Designing a minibinder against a Nocardia C40 family peptidase

The target is a C40 family peptidase from Nocardia, possibly a single domain of the full protein.

Target sequence: MKIGEIPAIVPARAELTPVRVEPIDLTIPPLPFALPQLPGVQPAAPASVPEQTRGEAAIAAARSKLGATYVPGATGPHSFDCSGLVQWSYRHAGVDLPRTSHQQLAAGTPVSRNDLRPGDLVSFYGGGHSALYSGGGKVIHAATSGEGVVESDMATMPFAGARRY

The site consists mostly of loops, with a few residues from strands and helices. Facing it is a helical minibinder of 70 residues.

Starting binder sequence: QFFERKMREFARRLGVRIYGMSFPKFLNLAYAEFVRKGYLKSPGDFMRMQEAAYRIYREVKEMLRRLFSQ

The two are predicted to dock like this:
């Protein structure tokens, strides 16, 4: 029985998205006194990168790999399998996603089909295949050995769910 | 070998219909059949099935292309 090979998906409740960055809110605890800021002492902290911007970086990375070769087990930079492309793409956004397509469907924040944004993870075939939403009802994915990394109409594959990282 | 063998059995049942069939359509039909038969039991099984489907589809399309192009 191979049920035991799936328990790692259960920890999605706790460990798989440790890098979720809350938006920077401007609610900073008050200091007991005003601190002078020295010129050039502290690099300007960039505004928190929203989840939408992470998705945009991920889909841009995936788009740069259109035409790359599909190889089972591959995670880039030159060849990919379906979940390897997703993982590689999000690494460019500073997010480490789980390795397998089933784990990728089990983590992140659920997204309804009607609320998809570029970079959202879209899962097909009951969790067996991962892709990135590219807008316009399309996804970029490492499809299979003969196709490689392509952009496809997501309506041609049975939808299983979507996640935002 | 299991997924290749079962995929060949499935392709034989479709027969010449595969000639006019896109790979995504073939894959979706194969997926529905393999789910119904209970062949997909582990997380990696879809990937194995998908790769078998691609190999068998290409093989059958080429065979039918030669048959119809005689």
């Amino acid at each position: 029985m191979k049920i035991g090979e799936i328990p790692a998906i259960v920890p999605a409740r706790a460990e798989l998205t440790p890098v979720r960055v809350e938006p920077i809110d401007l609610t900073i605890p008050p200091l007991p006194f005003a601190l002078p800021q020295l010129p050039g002492v502290q690099p300007a902290a960039p505004a928190s990168v929203p989840e939408q911007t992470r998705g945009e970086a991920a889909i841009a990375a995936a788009r740069s790999k259109l035409g790359a070769t599909y190889v089972p087990g591959a995670t880039g930079p030159h060849s990919f399998d379906c979940s390897g492309l997703v993982q590689w793409s999000y690494r460019h956004a500073g997010v480490d996603l789980p390795r397998t397509s089933h784990q990728q469907l089990a983590a992140g924040t659920p997204v309804s089909r009607n609320d998809l944004r570029p970079g959202d993870l879209v899962s097909f075939y009951g969790g067996g295949h991962s892709a990135l939403y590219s807008g316009g009802g399309k996804v970029i994915h490492a499809a299979t050995s003969g196709e490689g990394v392509v952009e496809s109409d997501m309506a041609t594959m049975p939808f299983a769910g979507a996640r935002r990282y | 070998q299991f997924f290749e063998r079962k995929m060949r059995e499935f392709a034989r049942r479709l027969g010449v219909r595969i000639y006019g069939m896109s790979f995504p359509k073939f894959l979706n039909l194969a997926y529905a059949e393999f789910v119904r038969k209970g062949y997909l039991k582990s997380p990696g099984d879809f990937m194995r099935m998908q790769e078998a489907a691609y190999r068998i589809y290409r093989e059958v399309k080429e065979m039918l292309r030669r048959l119809f192009s005689q």

All structures and binding outcomes here are computational estimates, not measurements.

At the start, the binder's helix 3 meets target Tyr125 and Thr156. Its helix 4 reaches from target Tyr125, Gly128 and His129 to Tyr70, Pro72, Asp81 and the loop spanning Ala143 to Gly146. Each trial makes one or more replacements in the current lead, the best design so far.

Trial 1. Is binding lost with Q50K?

Prediction: No, predicted binding increases, and the variant becomes the current lead. In helix 4, binder Gln50 hydrogen-bonds to the backbone of target Ala143 and rests against Thr144. Lysine keeps these contacts and adds a hydrogen bond to target His129, which binder Phe46 stops touching as the pose shifts. Lysine's longer reach may help.

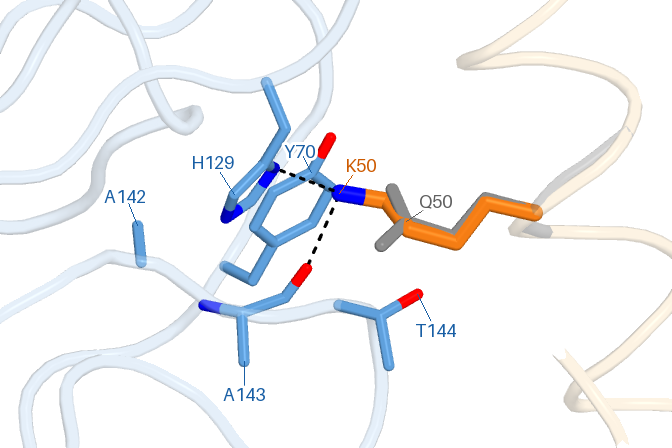
Q50K, with the old side chain in gray, the new one in orange, and target Tyr70, His129, Ala142, Ala143 and Thr144 in blue. Dashes in these pictures mark polar contacts in a single prediction; the text follows the consensus of the predictions, so the two can differ.

Trial 2. Does L27V weaken or strengthen the binder's association with the target?

Prediction: It does neither in the model, so Leu27 stays. The smaller valine in helix 3 still lies against target Tyr125. Binder Phe46 regains target His129 while binder Lys50 loses its bond to that histidine, suggesting that the bond is dispensable or that the changes offset each other.

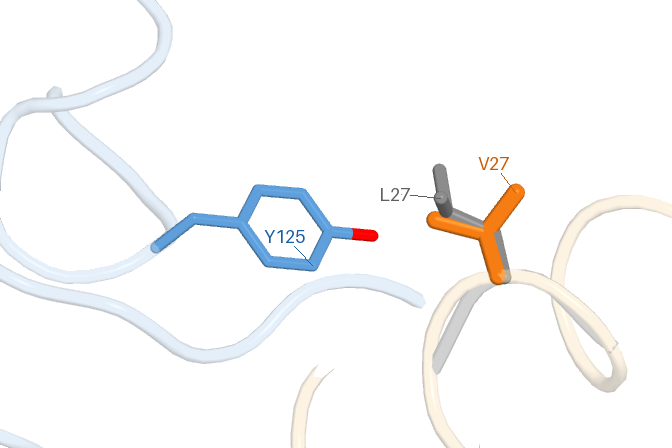
L27V beside target Tyr125.

Trial 3. Should N28F be considered a gain-of-binding variant?

Prediction: No, it is expected to lose some binding and is dropped. Binder Asn28, in helix 3, hydrogen-bonds to target Tyr125 and the Thr156 backbone. Phenylalanine cannot make these bonds and leans on target Met157 and Pro158 instead, while binder Phe23 reaches target Thr144. The added packing apparently fails to repay the lost polar contacts.

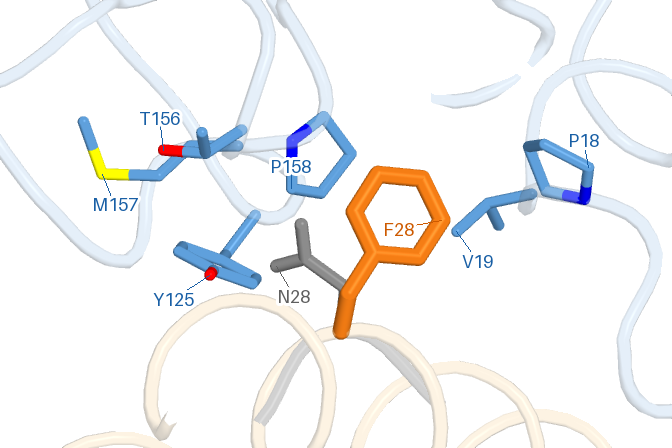
N28F among target residues including Tyr125, Thr156, Met157 and Pro158.

Trial 4. Relative to the current lead, is the K25R variant a tighter or a looser binder?

Prediction: Neither; computed affinity is about the same, and Lys25 stays. This helix 3 position remains positively charged, and neither side chain makes a lasting contact with the target.

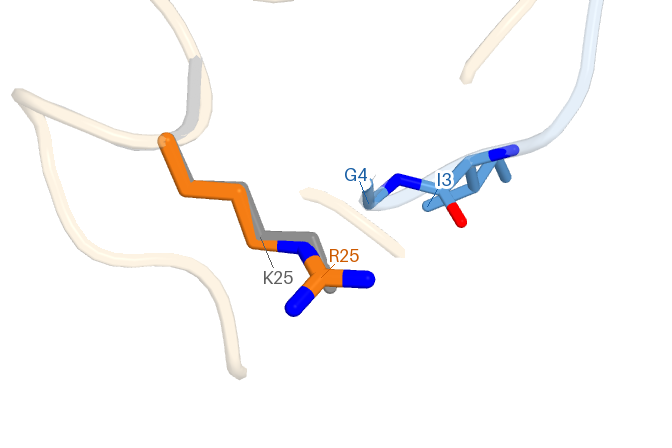
K25R with target Ile3 and Gly4.

Trial 5. Is binding preserved, improved, or reduced following F46S?

Prediction: Modelled binding is greatly reduced, and the replacement is discarded. The ring of binder Phe46, in helix 4, sits against target Tyr125 and Gly128. With serine, the binder cannot be placed reliably. Glycine leaves its backbone accessible to a flat ring, and a small polar side chain probably cannot cover that surface.

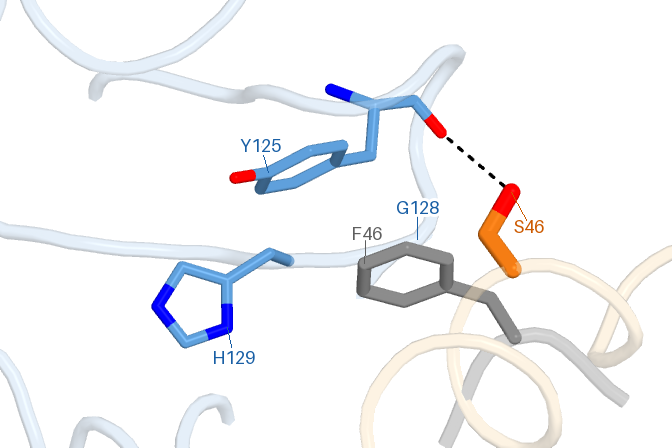
F46S with target Tyr125, Gly128 and His129.

Trial 6. Is binding lost with S42L?

Prediction: No, it is predicted to be preserved, and the current lead stands. Binder Ser42 lies in a loop without steadily engaging the target, and the larger, hydrophobic leucine finds no partner either.

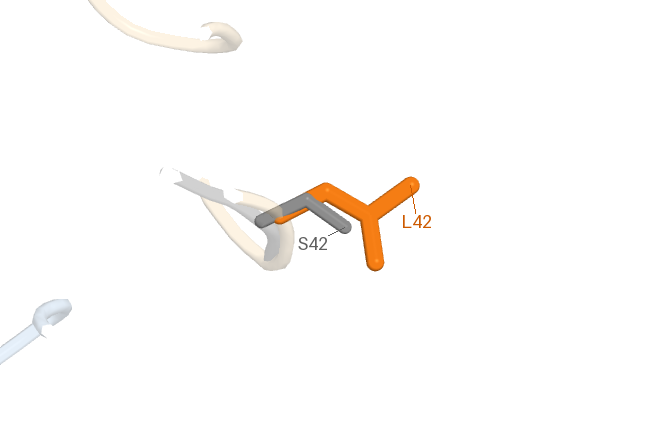
S42L, with no target residue near enough to be drawn.

Trial 7. Does L27Y/F68L weaken or strengthen the association?

Prediction: It sharply weakens the modelled association, and neither replacement is kept. Binder Leu27 touches target Tyr125, whereas binder Phe68, in helix 4, has no stable target contact. The variant's placement is uncertain. Tyrosine might crowd the interface, or losing Phe68 might disturb the binder itself, but the effects cannot be separated.

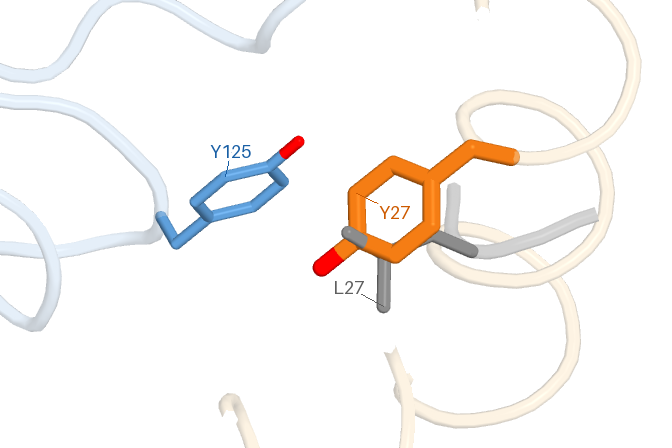
L27Y beside target Tyr125.

Trial 8. Should R8M/F46I be considered a gain-of-binding variant?

Prediction: No, it shows a large computed loss and is set aside. Binder Arg8, in helix 1, makes no regular target contact, while Phe46 covers target Tyr125 and Gly128. No dependable pose emerges. Isoleucine is hydrophobic but branched, so it may substitute poorly for a flat ring, although R8M could also contribute.

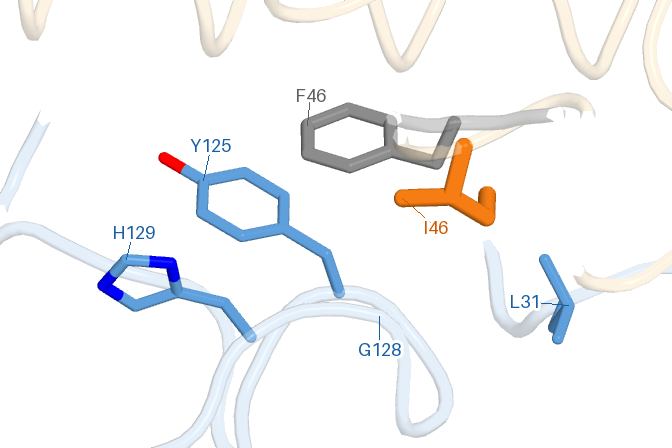
F46I with target Leu31, Tyr125, Gly128 and His129.

Trial 9. Is the P24R variant a tighter or a looser binder than the current lead?

Prediction: It is predicted to be much tighter and becomes the current lead. Binder Pro24, in helix 3, only grazes target Thr156. Arginine forms a salt bridge with target Glu147, hydrogen-bonds to Tyr125 and lies against Met157. Its length and positive tip likely let it engage partners that proline cannot.

As the pose adjusts, binder Phe23 meets target Thr144, binder Glu51 meets target Pro72, and binder Leu27 leaves target Tyr125.

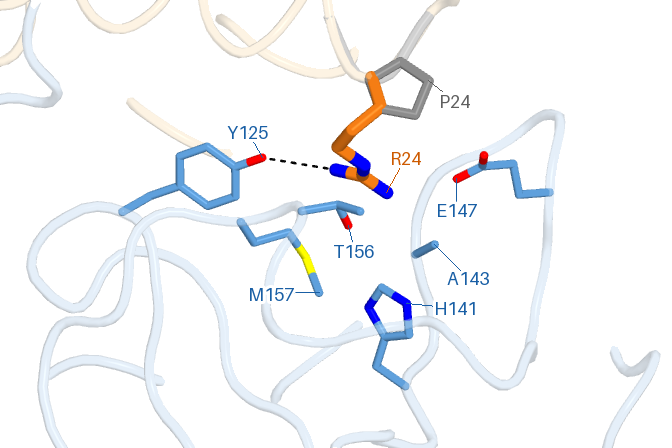
P24R among target Tyr125, His141, Ala143, Glu147, Thr156 and Met157.

Trial 10. Is binding preserved, improved, or reduced following R24S/F46E?

Prediction: Expected binding is severely reduced, so the current lead stands. The variant has no trustworthy pose. Serine lacks the charge and length with which binder Arg24 engages target Glu147, Tyr125 and Met157, and glutamate puts a charge where Phe46 covers target Tyr125 and Gly128. Either replacement, or both, could be responsible.

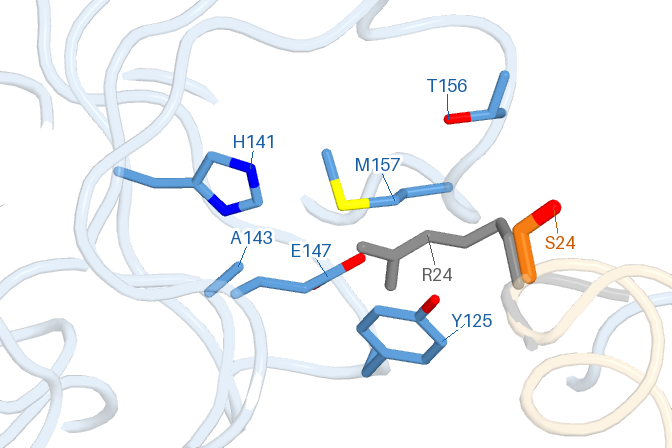
R24S among target Tyr125, His141, Ala143, Glu147, Thr156 and Met157.

Trial 11. Is binding lost with K50Q/Y57W?

Prediction: No, computed binding improves, and both replacements are carried forward. Restoring binder Gln50 gives up the bond to target His129 but keeps the contacts with Ala143 and Thr144. Further along helix 4, neither Tyr57 nor Trp57 steadily touches the target. The contacts do not explain the gain, and neither replacement can be credited alone.

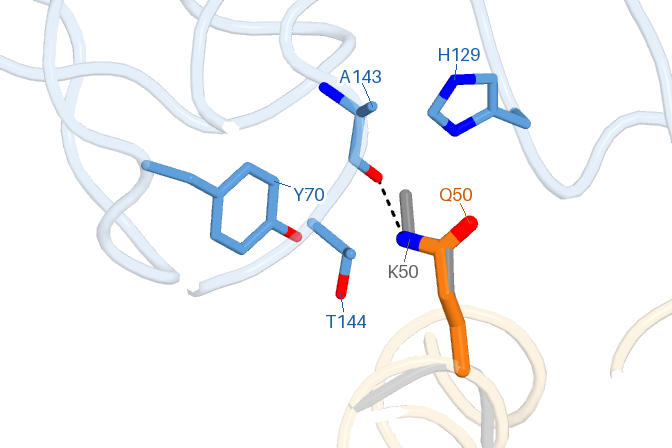
K50Q with target Tyr70, His129, Ala143 and Thr144.

Trial 12. Does N28L weaken or strengthen the association?

Prediction: It greatly weakens the predicted association, and Asn28 is retained. Leucine is close to asparagine in size but cannot reproduce its hydrogen bonds to target Tyr125 and the Thr156 backbone, and the binder's position becomes uncertain. Together with N28F, this suggests that the polar amide matters here.

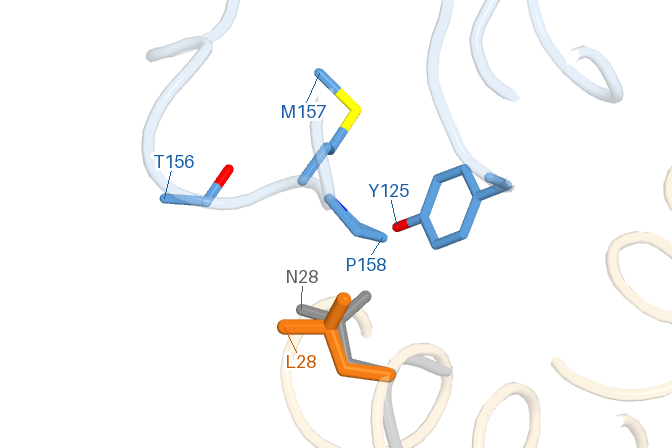
N28L with target Tyr125, Thr156, Met157 and Pro158.

Trial 13. Should F46S, now made in a lead carrying Arg24 and Trp57, be considered a gain-of-binding variant?

Prediction: No, modelled binding again falls steeply, and Phe46 stays. This time the binder adopts a different pose, with Ser46 hydrogen-bonded to the backbone of target Tyr125. That bond appears to be a poor exchange for a ring spanning target Tyr125 and Gly128.

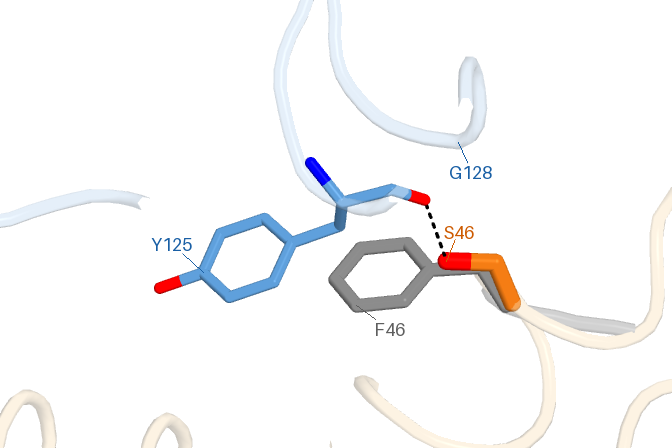
F46S beside target Tyr125 and Gly128.

Trial 14. Relative to the current lead, is the Q50M variant a tighter or a looser binder?

Prediction: It is expected to be looser and is not kept. Binder Met50 nestles against target Tyr70, Ala143 and Thr144 but lacks glutamine's bond to the Ala143 backbone. Binder Pro43 also parts from target His102. Glutamine and lysine both donate that hydrogen bond, so its absence is a plausible cause.

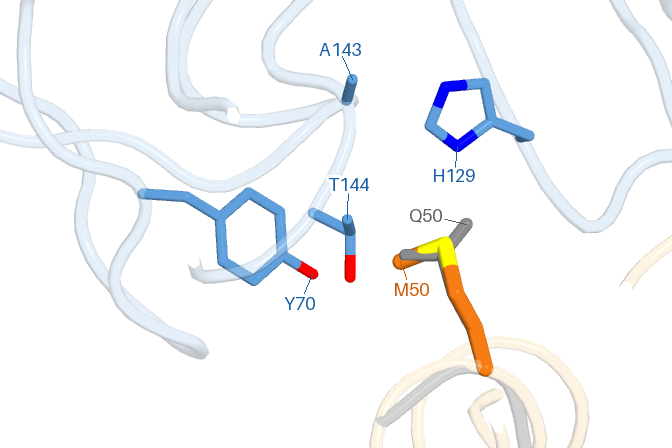
Q50M with target Tyr70, His129, Ala143 and Thr144.

Trial 15. Is binding preserved, improved, or reduced following A11T?

Prediction: Computed binding is preserved, and the current lead is unchanged. Neither alanine nor threonine at this helix 1 position makes persistent contact with the target.

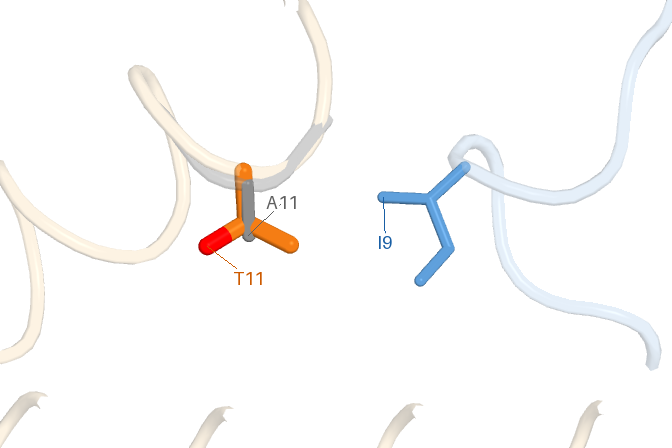
A11T with target Ile9.

Trial 16. Is binding lost with P43G/M47Q?

Prediction: No, a gain is predicted, and this variant becomes the current lead. In helix 4, binder Met47 rests on target Pro72. Glutamine keeps that contact and adds hydrogen bonds to target Tyr70 and Asp81. In the preceding loop, binder Gly43 only brushes target His102, where proline had packed. An amide plausibly suits the polar neighbors of position 47, but glycine's flexibility may also contribute, and neither replacement is tested alone.

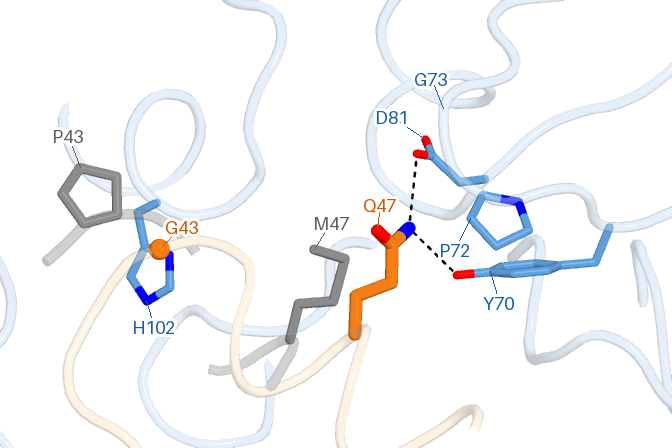
M47Q and P43G with target Tyr70, Pro72, Gly73, Asp81 and His102.

Trial 17. Does F23Q weaken or strengthen the association?

Prediction: It does neither in the model, and Phe23 stays. This helix 3 ring lies against target Thr144, whereas glutamine only skims Thr144 and Glu147. The ring's contact therefore seems to add little.

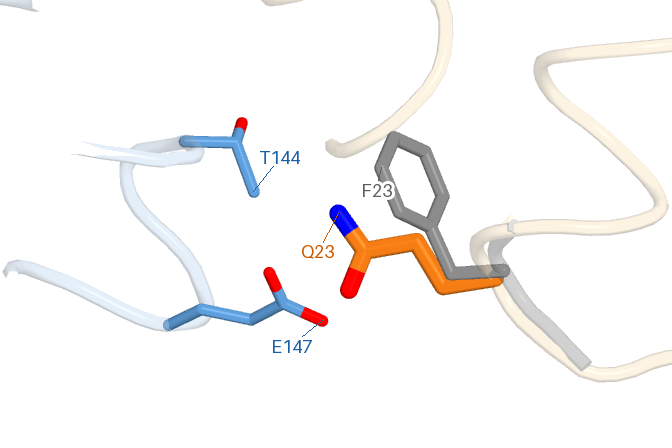
F23Q with target Thr144 and Glu147.

The best design overall comes from trial 16. It carries P24R/P43G/M47Q/Y57W, with position 50 back at its original glutamine. It is predicted to bind far better than the starting design, with a confidently modelled interface.

Final binder sequence: QFFERKMREFARRLGVRIYGMSFRKFLNLAYAEFVRKGYLKSGGDFQRMQEAAYRIWREVKEMLRRLFSQ

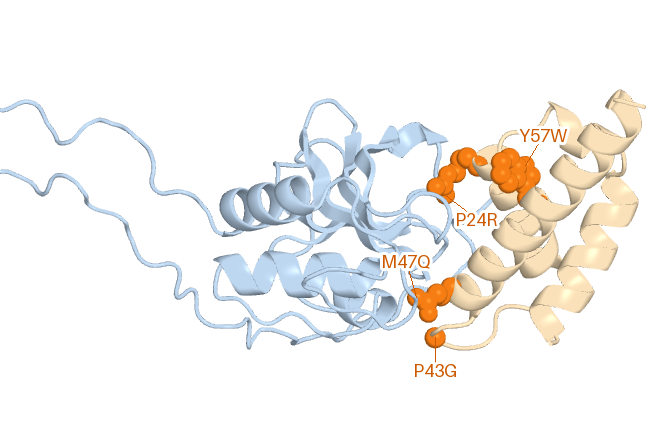
The final complex, with the target in pale blue, the binder in pale orange and the side chains that differ from the start as orange spheres.

The predictions favor a binder that surrounds target Tyr125 with both aromatic and polar side chains. They prefer phenylalanine at binder position 46, over target Tyr125, Gly128 and His129, and asparagine at 28, bonded to target Tyr125 and the Thr156 backbone. A long, positive arginine at 24, reaching target Glu147, gives the largest predicted gain from a single replacement.

Along helix 4, they favor a hydrogen-bond donor at 50 for the backbone of target Ala143, and glutamine at 47 for target Tyr70 and Asp81, the latter supported only in combination with binder Gly43. Binder Tyr31 also engages target Tyr125, Gly126 and Pro158, while binder Glu51 and Tyr54 contact the target loop from Thr144 to Gly146, though these positions are never varied.

The predictions argue against removing the ring at binder position 46 or trading the hydrogen bonds at 28 and 50 for hydrophobic packing. The replacements tried alone at 11, 23, 25, 27 and 42 make little computed difference.